# An antibody Fv against a Bathyarchaeota DUF4258 protein

The binder covered a surface built from a short strand, one side of a helix and the C-terminal tail of its target, a DUF4258 domain-containing protein from a Candidatus Bathyarchaeota archaeon. Hydrophobic side chains lay there among charged and polar ones. All complexes were modelled, and all binding outcomes were predictions rather than measurements.

Target sequence: MKERGIGIEDLRRVFENPIFRFYDVSSRAEVTIGESILYDLKIFLVVIFRRKDDCLHIITIYPIRNVREEVERKVKSGRWIQI

Starting Fv: VH: DVQLQESGPSLVKPSQTLSLTCSVTGDSVSSNFWSWIRKFPGNRLEYMGYVDPDGSTFYNPSLKSRISITRDTSKNQYYLDLNSVTTEDTATYYCANYNLAYWGQGTLVTVSA VL: DIVLTQSPATLSVTPGNSVSLSCRASQSIGYLLHWYQQKSHESPRLLIKAAYILDSGIPSRFSGSGSGTDFTLSINSVETEDFGMYFCQQSANEPRTFGGGTKLEIK

Folding the sequences together gives this model.
């Protein structure tokens, strides 16, 4: 965002302190989820990425409000595989 | 459904290489992460390593480059090689998918002179 | 390596009663904690993934809770088929590690 003010420090925090990690079957990419703070509100960032050489190639980033319900839905549907 | 089955020798002599095969049915070896785990006498479990869908590997540092995990996508199999074994490598060896939701039956490998 | 400490080592229970098993991590691991059951002469069976998500086909009397460093597996109204070993396993840091296990046995 563009709409959310997500910066590089938010990304670094998510990769350094993941609370969930998955493989997304549809995009064939890894998913990591971590906490972030926007305007003193705790939010959760979903980062979908691939590893290439020594780099992480970010595919998409989006915030979610109810992380536990969203994670459970994606896992039970088979979209996200626990890794 | 996904099924895994270990095969290989049940007895290996010290200093030799322990080689095991995992045969996978119900999924493609090239489309998932595949792991080896072992259980020592006394119920201690050790995660040994994995191969990812791109063919890249991770190995537990405790195995100090003695371990190799490879795969043959045409046979839908993946393999464990553990070289320079000692009696401390006596354990039940399991193959499993990465998230450890599907496990083989396990095979006891004894390292003894 | 992340150390997972399970307690108690052995838990004796009468069928019909409820129990809780503890797993503590040596550092915060978010929700990256999983629970397994292993009965004699069987392979481990995944029960709970990501601390609280019940795996498919697992009876609803099993539940998981916790995050960070303290995790609990709860079994509501233990049945005779539930006796065996229970292991926790973390996926937050490599190498992945297992707890030492809790033996659930009949009282």
């Amino acid at each position: 965002m563009k709409e959310r003010g997500i910066g590089i420090e938010d990304l670094r925090r998510v990769f350094e302190n993941p609370i969930f990690r998955f493989y997304d079957v549809s995009s064939r990419a890894e998913v990591t989820i971590g906490e972030s703070i926007l305007y003193d509100l705790k939010i959760f960032l979903v980062v979908i990425f691939r590893r290439k050489d020594d780099c992480l190639h970010i595919i998409t980033i989006y915030p979610i409000r109810n992380v536990r319900e969203e994670v459970e839905r994606k896992v039970k549907s088979g979209r996200w595989i626990q890794i | 459904d996904v099924q895994l089955q270990e095969s290989g020798p049940s007895l290996v002599k010290p200093s030799q290489t322990l080689s095991l095969t995992c045969s996978v049915t119900g999924d493609s070896v090239s489309s998932n992460f595949w792991s080896w785990i072992r259980k020592f006498p006394g119920n201690r479990l050790e995660y040994m390593g994995y191969v990812d869908p791109d063919g890249s590997t991770f190995y537990n540092p405790s195995l100090k480059s003695r371990i190799s995990i490879t795969r043959d996508t045409s046979k839908n199999q993946y393999y464990l090689d553990l070289n320079s074994v000692t009696t401390e490598d006596t354990a039940t060896y399991y193959c499993a998918n990465y998230n450890l939701a599907y496990w083989g039956q396990g095979t006891l490998v004894t390292v003894s002179a | 390596d992340i150390v997972l400490t399970q307690s108690p080592a052995t838990l004796s229970v009468t069928p019909g009663n409820s129990v809780s098993l503890s797993c503590r991590a040596s550092q915060s691991i978010g929700y990256l904690l999983h629970w397994y059951q292993q009965k004699s002469h069987e392979s481990p069976r995944l029960l709970i993934k990501a601390a609280y998500i019940l795996d498919s086909g697992i009876p609803s009397r099993f539940s998981g809770s916790g995050s960070g460093t303290d995790f609990t597996l709860s079994i509501n109204s233990v049945e005779t088929e539930d006796f065996g070993m229970y292991f926790c396993q973390q996926s937050a840091n490599e190498p992945r590690t297992f707890g030492g296990g809790t033996k659930l046995e009949i009282k």

Numbering runs sequentially along each chain and follows no antibody scheme. Binder residues are labelled heavy-chain or light-chain, and all others belong to the target.

At the outset, the light chain met the strand region at P18 to R21 and the helix at R68 and V75, while heavy-chain CDR-H3 rested against Q82 and I83 in the tail. Each round altered the parent, meaning the best design up to that point.

## Round 1: light-chain R96→K

For this binder, light-chain R96→K was predicted to hinder binding. The original CDR-L3 arginine sat close to the like-charged R21. Lysine kept the positive charge, so it presumably offered little relief, and the variant gave no reliable pose to explain the decline. The parent was retained.

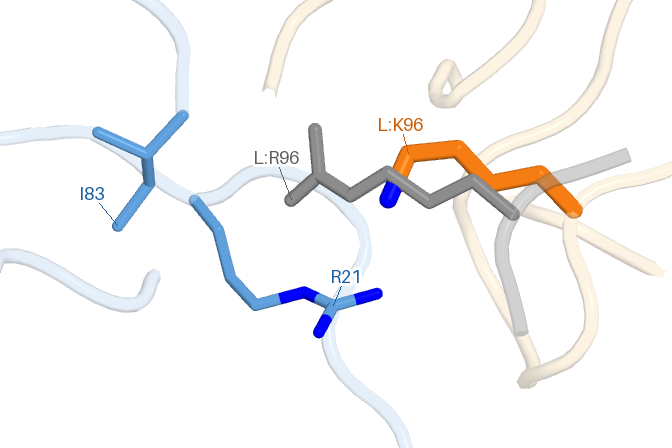
Light-chain R96→K is shown with target R21 and I83, the old side chain in gray, the new one in orange and target residues in blue. In every panel, a dashed line is a polar contact in that particular model; the text follows the consensus of the predictions, so the two can differ.

## Round 2: light-chain I53→E

Relative to the parent, light-chain I53→E was expected to bind far worse. The CDR-L2 isoleucine had packed against V75 on the helix, and the variant could not be placed with confidence. A carboxylate is costly to bury against valine, which may explain the loss. The substitution was dropped.

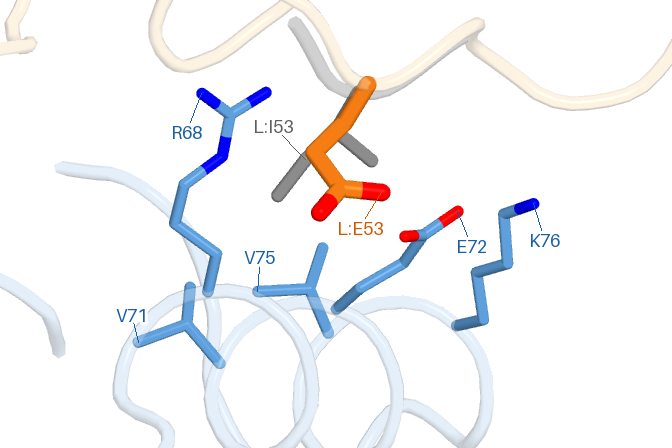
Light-chain I53→E is overlaid on the parent's pose beside target R68, V71, E72, V75 and K76.

## Round 3: light-chain G30→E, I53→T and S91→G

Predicted binding after light-chain G30→E, I53→T and S91→G was far weaker. In the parent, light-chain G30 in CDR-L1 grazed P18 and I19, light-chain I53 lay against V75, and the backbone of light-chain S91 in CDR-L3 hydrogen-bonded to R21. No dependable pose emerged, and this round could not apportion the blame. None of the three was kept.

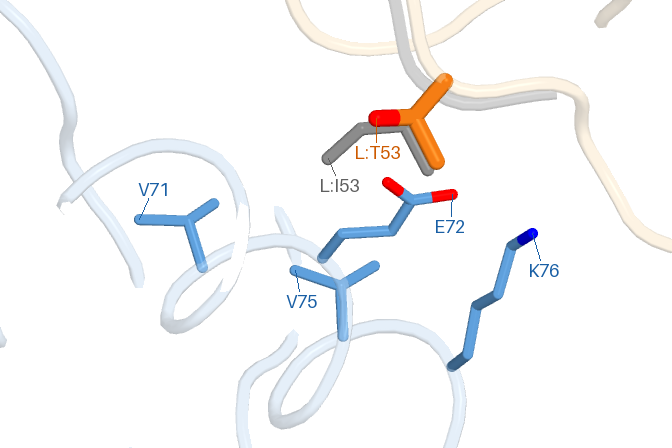
Light-chain I53→T is overlaid on the parent's pose with target V71, E72, V75 and K76.

## Round 4: light-chain L32→N

Once light-chain L32→N was introduced, the modelled interaction strengthened. Leucine in CDR-L1 had packed along P18, I19, F20 and R21. Asparagine still touched F20 but formed hydrogen bonds to the backbone of P18, I19 and R21. An exposed strand edge offers unpaired polar groups, which an amide can satisfy and leucine can only cover, and this was the likely source of the gain.

At the tail, heavy-chain N99 gained packing on I81 and a backbone hydrogen bond to Q82, and light-chain S91 reached I83. This variant became the parent.

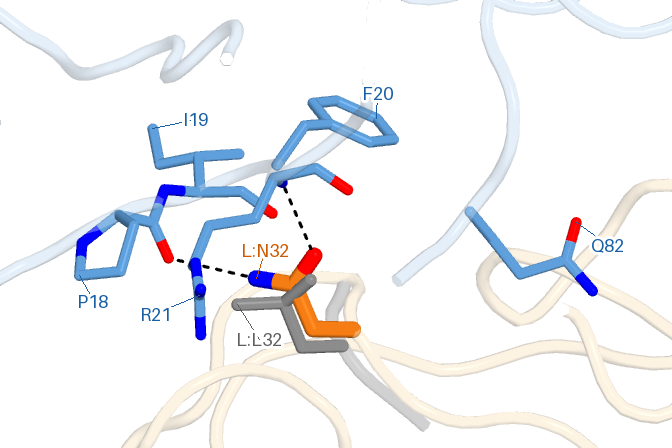
Light-chain L32→N is shown with target P18, I19, F20, R21 and Q82.

## Round 5: heavy-chain D54→N, light-chain Y52→F and I53→L

The variant carrying heavy-chain D54→N with light-chain Y52→F and I53→L had roughly unchanged predicted binding. Heavy-chain position 54, in CDR-H2, made no lasting contact in either form. In CDR-L2, phenylalanine kept the tyrosine's packing on F20 and R68 and added E72, but lost the hydrogen bond to the R68 backbone. Leucine kept the isoleucine's contacts with E72 and V75 but not K76.

Preserving the ring and the hydrophobic side chain seemed sufficient, although opposing effects could have cancelled. The parent stayed.

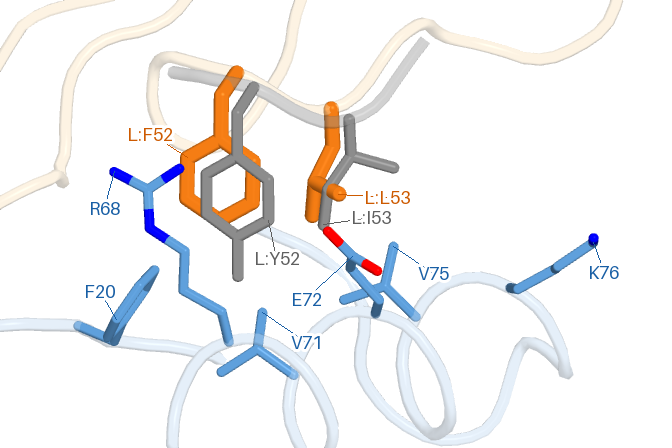
Light-chain Y52→F and I53→L are shown with target F20, R68, V71, E72, V75 and K76.

## Round 6: light-chain A92→L

The prediction for light-chain A92→L was enhanced binding. This CDR-L3 position kept its backbone hydrogen bond to R21, and the longer side chain now packed against P18, whose nonpolar ring plausibly suited leucine.

Elsewhere, light-chain I53 added contact with V71, and light-chain R96 bonded to the I83 backbone. Light-chain Y31 lost its packing on I19, and light-chain N32 its bond to P18. The substitution was carried forward.

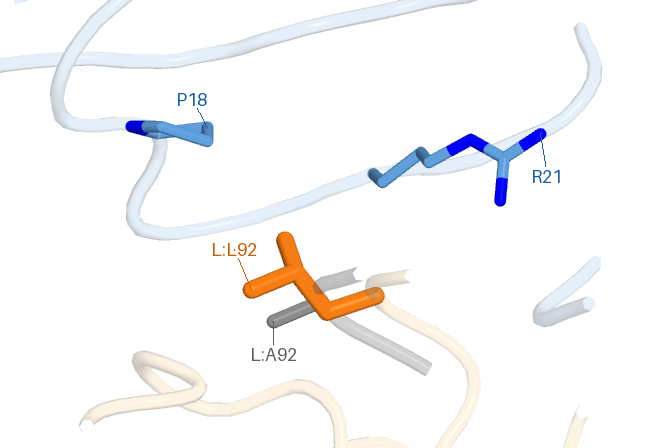
Light-chain A92→L is shown with target P18 and R21.

## Round 7: heavy-chain N99→S

For this binder, heavy-chain N99→S was about neutral in the predictions. Serine gave up packing on I81 but retained both the packing on Q82 and the backbone hydrogen bond to it. A bond made through the main chain can survive a change of side chain, which probably explained the tolerance. The parent was unchanged.

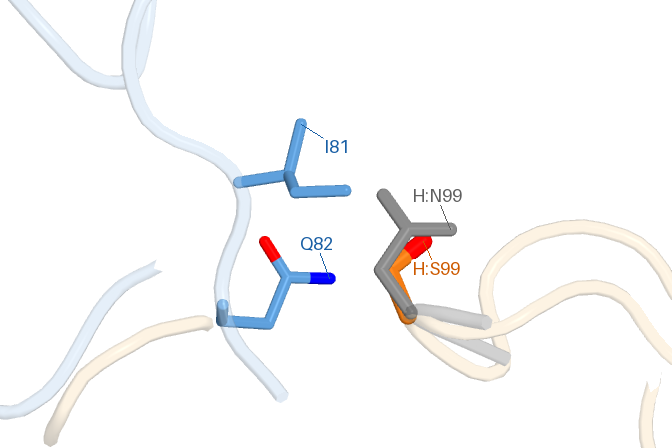
Heavy-chain N99→S is shown with target I81 and Q82.

## Round 8: light-chain Y31→S

Compared with the parent, light-chain Y31→S was predicted to bind much more weakly. The CDR-L1 tyrosine had packed on F20 while its backbone paired with that of I19. The serine variant yielded no trustworthy pose. Serine could in principle make the same backbone bond, so the ring may have been needed to hold the loop against the strand. The tyrosine stayed.

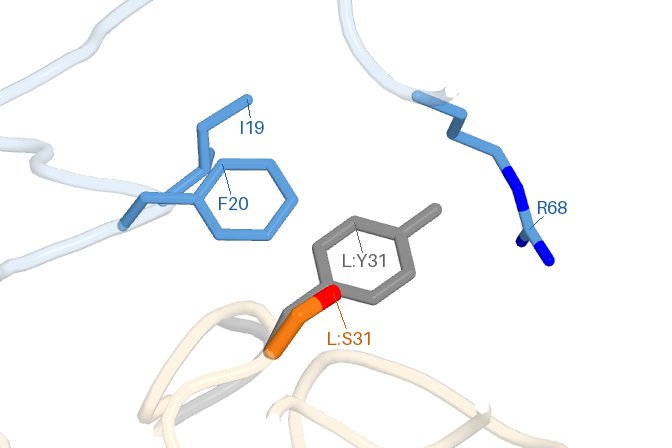
Light-chain Y31→S is overlaid on the parent's pose with target I19, F20 and R68.

## Round 9: light-chain G30→M

Computed binding after light-chain G30→M was far weaker. Glycine had only brushed P18 and I19, whereas methionine packed on I19. Light-chain Y31 also regained its I19 contact, and light-chain N32 its bond to the P18 backbone. These added contacts did not explain the result. The loop may have depended on glycine's conformational freedom, and the parent was kept.

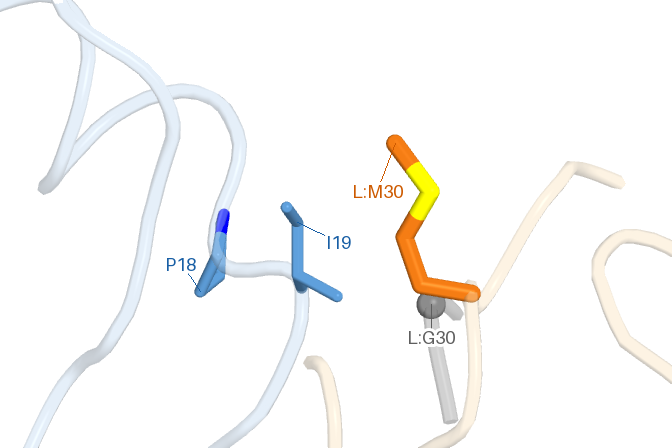
Light-chain G30→M is shown with target P18 and I19.

## Round 10: light-chain I53→T

With light-chain I53→T introduced alone, the predicted interaction weakened sharply. Isoleucine by now lay against V71, E72, V75 and K76, and the threonine variant had no credible pose. Threonine is similarly branched, but smaller and polar. Together with the loss on glutamate and the apparent tolerance of leucine, this suggested a need for a sizeable hydrophobic side chain. The substitution was discarded.

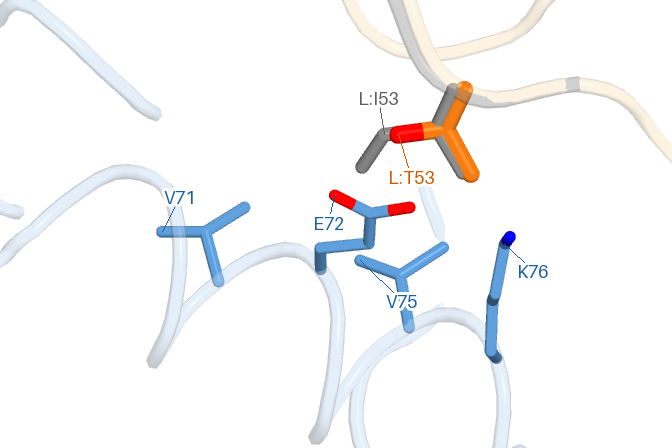
Light-chain I53→T is overlaid on the parent's pose next to target V71, E72, V75 and K76.

## Round 11: light-chain Y52→I

The light-chain Y52→I variant had greatly diminished predicted binding. Tyrosine had packed on F20 and R68 and hydrogen-bonded to the R68 backbone, while isoleucine left the pose uncertain. Phenylalanine had lacked that bond in round 5 without evident harm, so the flat aromatic ring was probably what mattered. The parent stood.

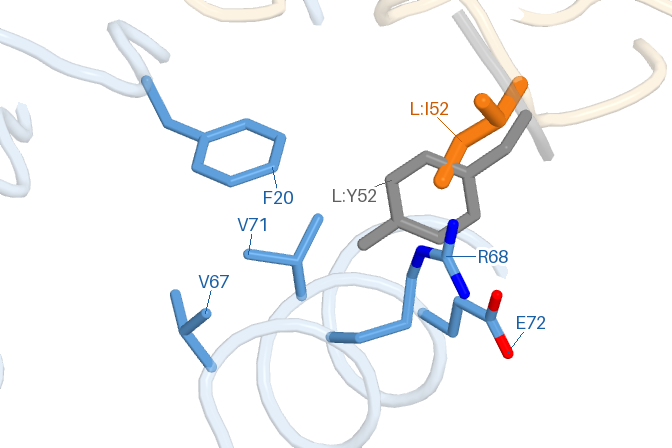
Light-chain Y52→I is shown with target F20, V67, R68, V71 and E72.

## Round 12: light-chain E94→Q

Light-chain E94→Q was predicted to enhance binding. The CDR-L3 glutamate had made only glancing contact with R21, whereas glutamine hydrogen-bonded to the backbone of I83. As the last residue of the sequence shown, I83 would carry a terminal carboxylate, which may have favored a neutral hydrogen-bond donor over an acid.

Heavy-chain Y98 added packing on I81 and Q82 and a bond to the I83 backbone. Heavy-chain N99 and light-chain K49 stopped packing on Q82, and light-chain S91 lost its backbone bond to R21. The variant became the parent.

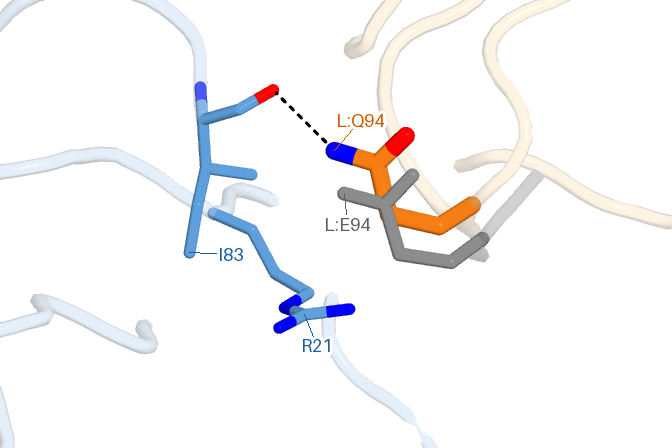
Light-chain E94→Q is shown with target R21 and I83.

## Round 13: heavy-chain Y98→I and N99→S, light-chain R96→K

Together, heavy-chain Y98→I and N99→S with light-chain R96→K helped predicted binding. At heavy-chain position 98, isoleucine packed only on I83, giving up the tyrosine's contacts with I81 and Q82 and its bond to the I83 backbone. Heavy-chain S99 preserved the packing on I81 and the backbone bond to Q82. Light-chain K96 kept the arginine's hydrogen bond to Q82 and packing on I83, but lost the Q82 packing and the bond to the I83 backbone. Heavy-chain F33 newly met I83.

Smaller side chains may have let the tail settle into a better hydrophobic fit. No single substitution could be credited, since on earlier parents the serine had been neutral, the lysine had been unfavorable and the isoleucine had gone untested. All three were carried forward.

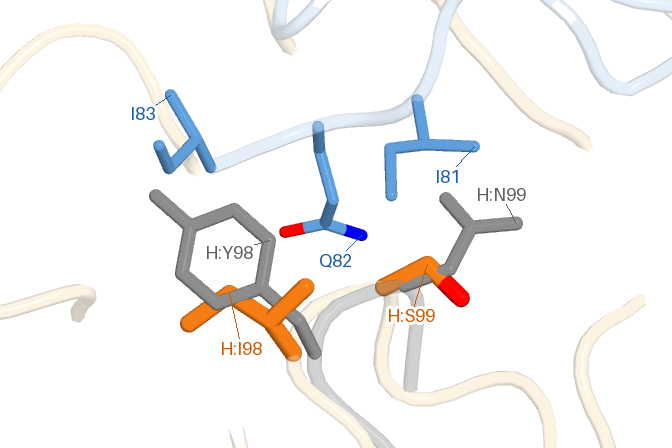
Heavy-chain Y98→I and N99→S are shown with target I81, Q82 and I83.

## Round 14: light-chain Y31→E

Relative to the parent, light-chain Y31→E was expected to bind far less well. Glutamate still touched F20 and formed a salt bridge with R68, but the backbone pairing with I19 disappeared, and light-chain Y52 lost contact with F20. As with serine, removing the ring appeared to unsettle this region, and the ion pair did not compensate. The parent was retained.

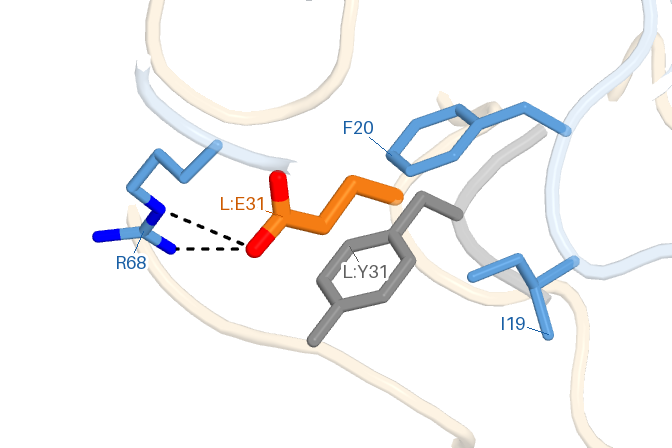
Light-chain Y31→E is shown with target I19, F20 and R68.

## Round 15: light-chain S91→M

Modelled binding after light-chain S91→M was weaker. Both side chains packed on Q82, but the surrounding network changed. Light-chain N32 and H34 gained hydrogen bonds to Q82, and light-chain N93 gained one to R21. The bonds to Q82 from light-chain Y36 and the heavy-chain S99 backbone were lost, as was its packing with light-chain H34. The bulkier methionine probably pushed Q82 into a less favorable arrangement, and serine was kept.

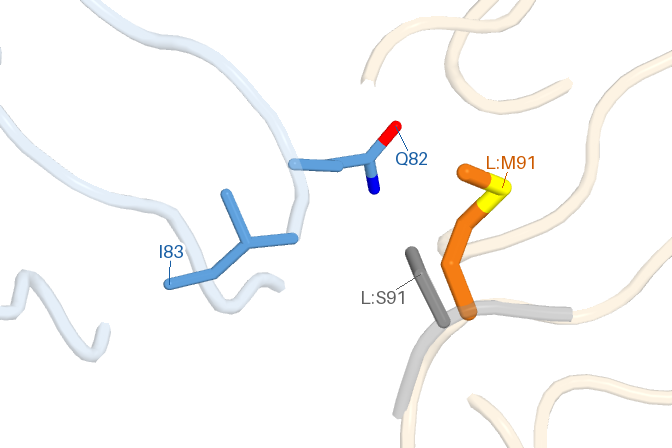
Light-chain S91→M is shown with target Q82 and I83.

## Round 16: light-chain N32→K

Once light-chain N32→K was introduced, the computed interaction weakened greatly. Asparagine had bonded to the backbone of I19 and R21 and packed on F20, and the lysine variant produced no convincing pose. Lysine likely could not reproduce the compact amide's pairing with the strand, and it would have brought positive charge near R21. The substitution was dropped.

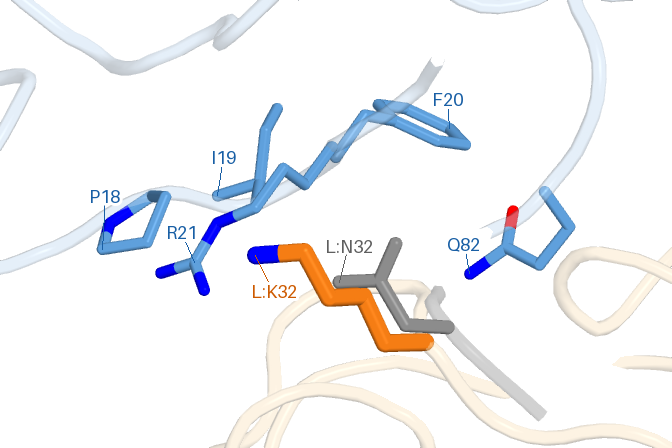
Light-chain N32→K is shown with target P18, I19, F20, R21 and Q82.

## The final design

The best design came from round 13. It had a confidently modelled interface and was predicted to bind far better than the starting Fv. It carried heavy-chain Y98→I and N99→S, and light-chain L32→N, A92→L, E94→Q and R96→K.

Final Fv: VH: DVQLQESGPSLVKPSQTLSLTCSVTGDSVSSNFWSWIRKFPGNRLEYMGYVDPDGSTFYNPSLKSRISITRDTSKNQYYLDLNSVTTEDTATYYCANISLAYWGQGTLVTVSA VL: DIVLTQSPATLSVTPGNSVSLSCRASQSIGYNLHWYQQKSHESPRLLIKAAYILDSGIPSRFSGSGSGTDFTLSINSVETEDFGMYFCQQSLNQPKTFGGGTKLEIK

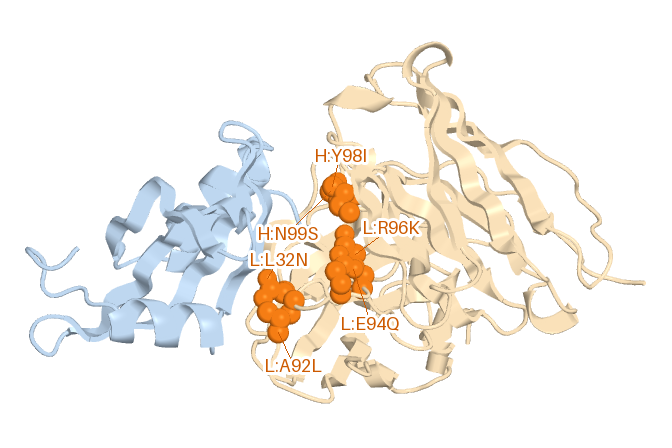
The whole final complex is shown with the target in pale blue, the binder in pale orange and side chains that differ from the start as orange spheres.

## What the target favored

Along the strand, the predictions favored backbone recognition flanked by packing. Light-chain N32 supplied a compact amide for the I19 and R21 backbone, light-chain Y31 paired with I19 and set its ring against F20, and light-chain L92 covered P18. At the helix, they favored an aromatic ring at light-chain 52, against F20 and R68, and a substantial aliphatic side chain at light-chain 53, against V71 and V75.

At the tail, they favored polar partners for Q82, supplied by light-chain Y36, Q89 and K96 and the heavy-chain S99 backbone. I83 was met by hydrophobic heavy-chain F33 and I98, with a neutral amide at light-chain 94 for its backbone. The substitutions at heavy-chain 98 and 99 and light-chain 96 were favored only as a set.

Within the light chain, the predictions argued against removing the rings at 31 and 52, placing small polar or acidic residues at 53, putting lysine at 32, or adding bulk at 30 and 91. An extra contact or salt bridge was no assurance of better predicted binding.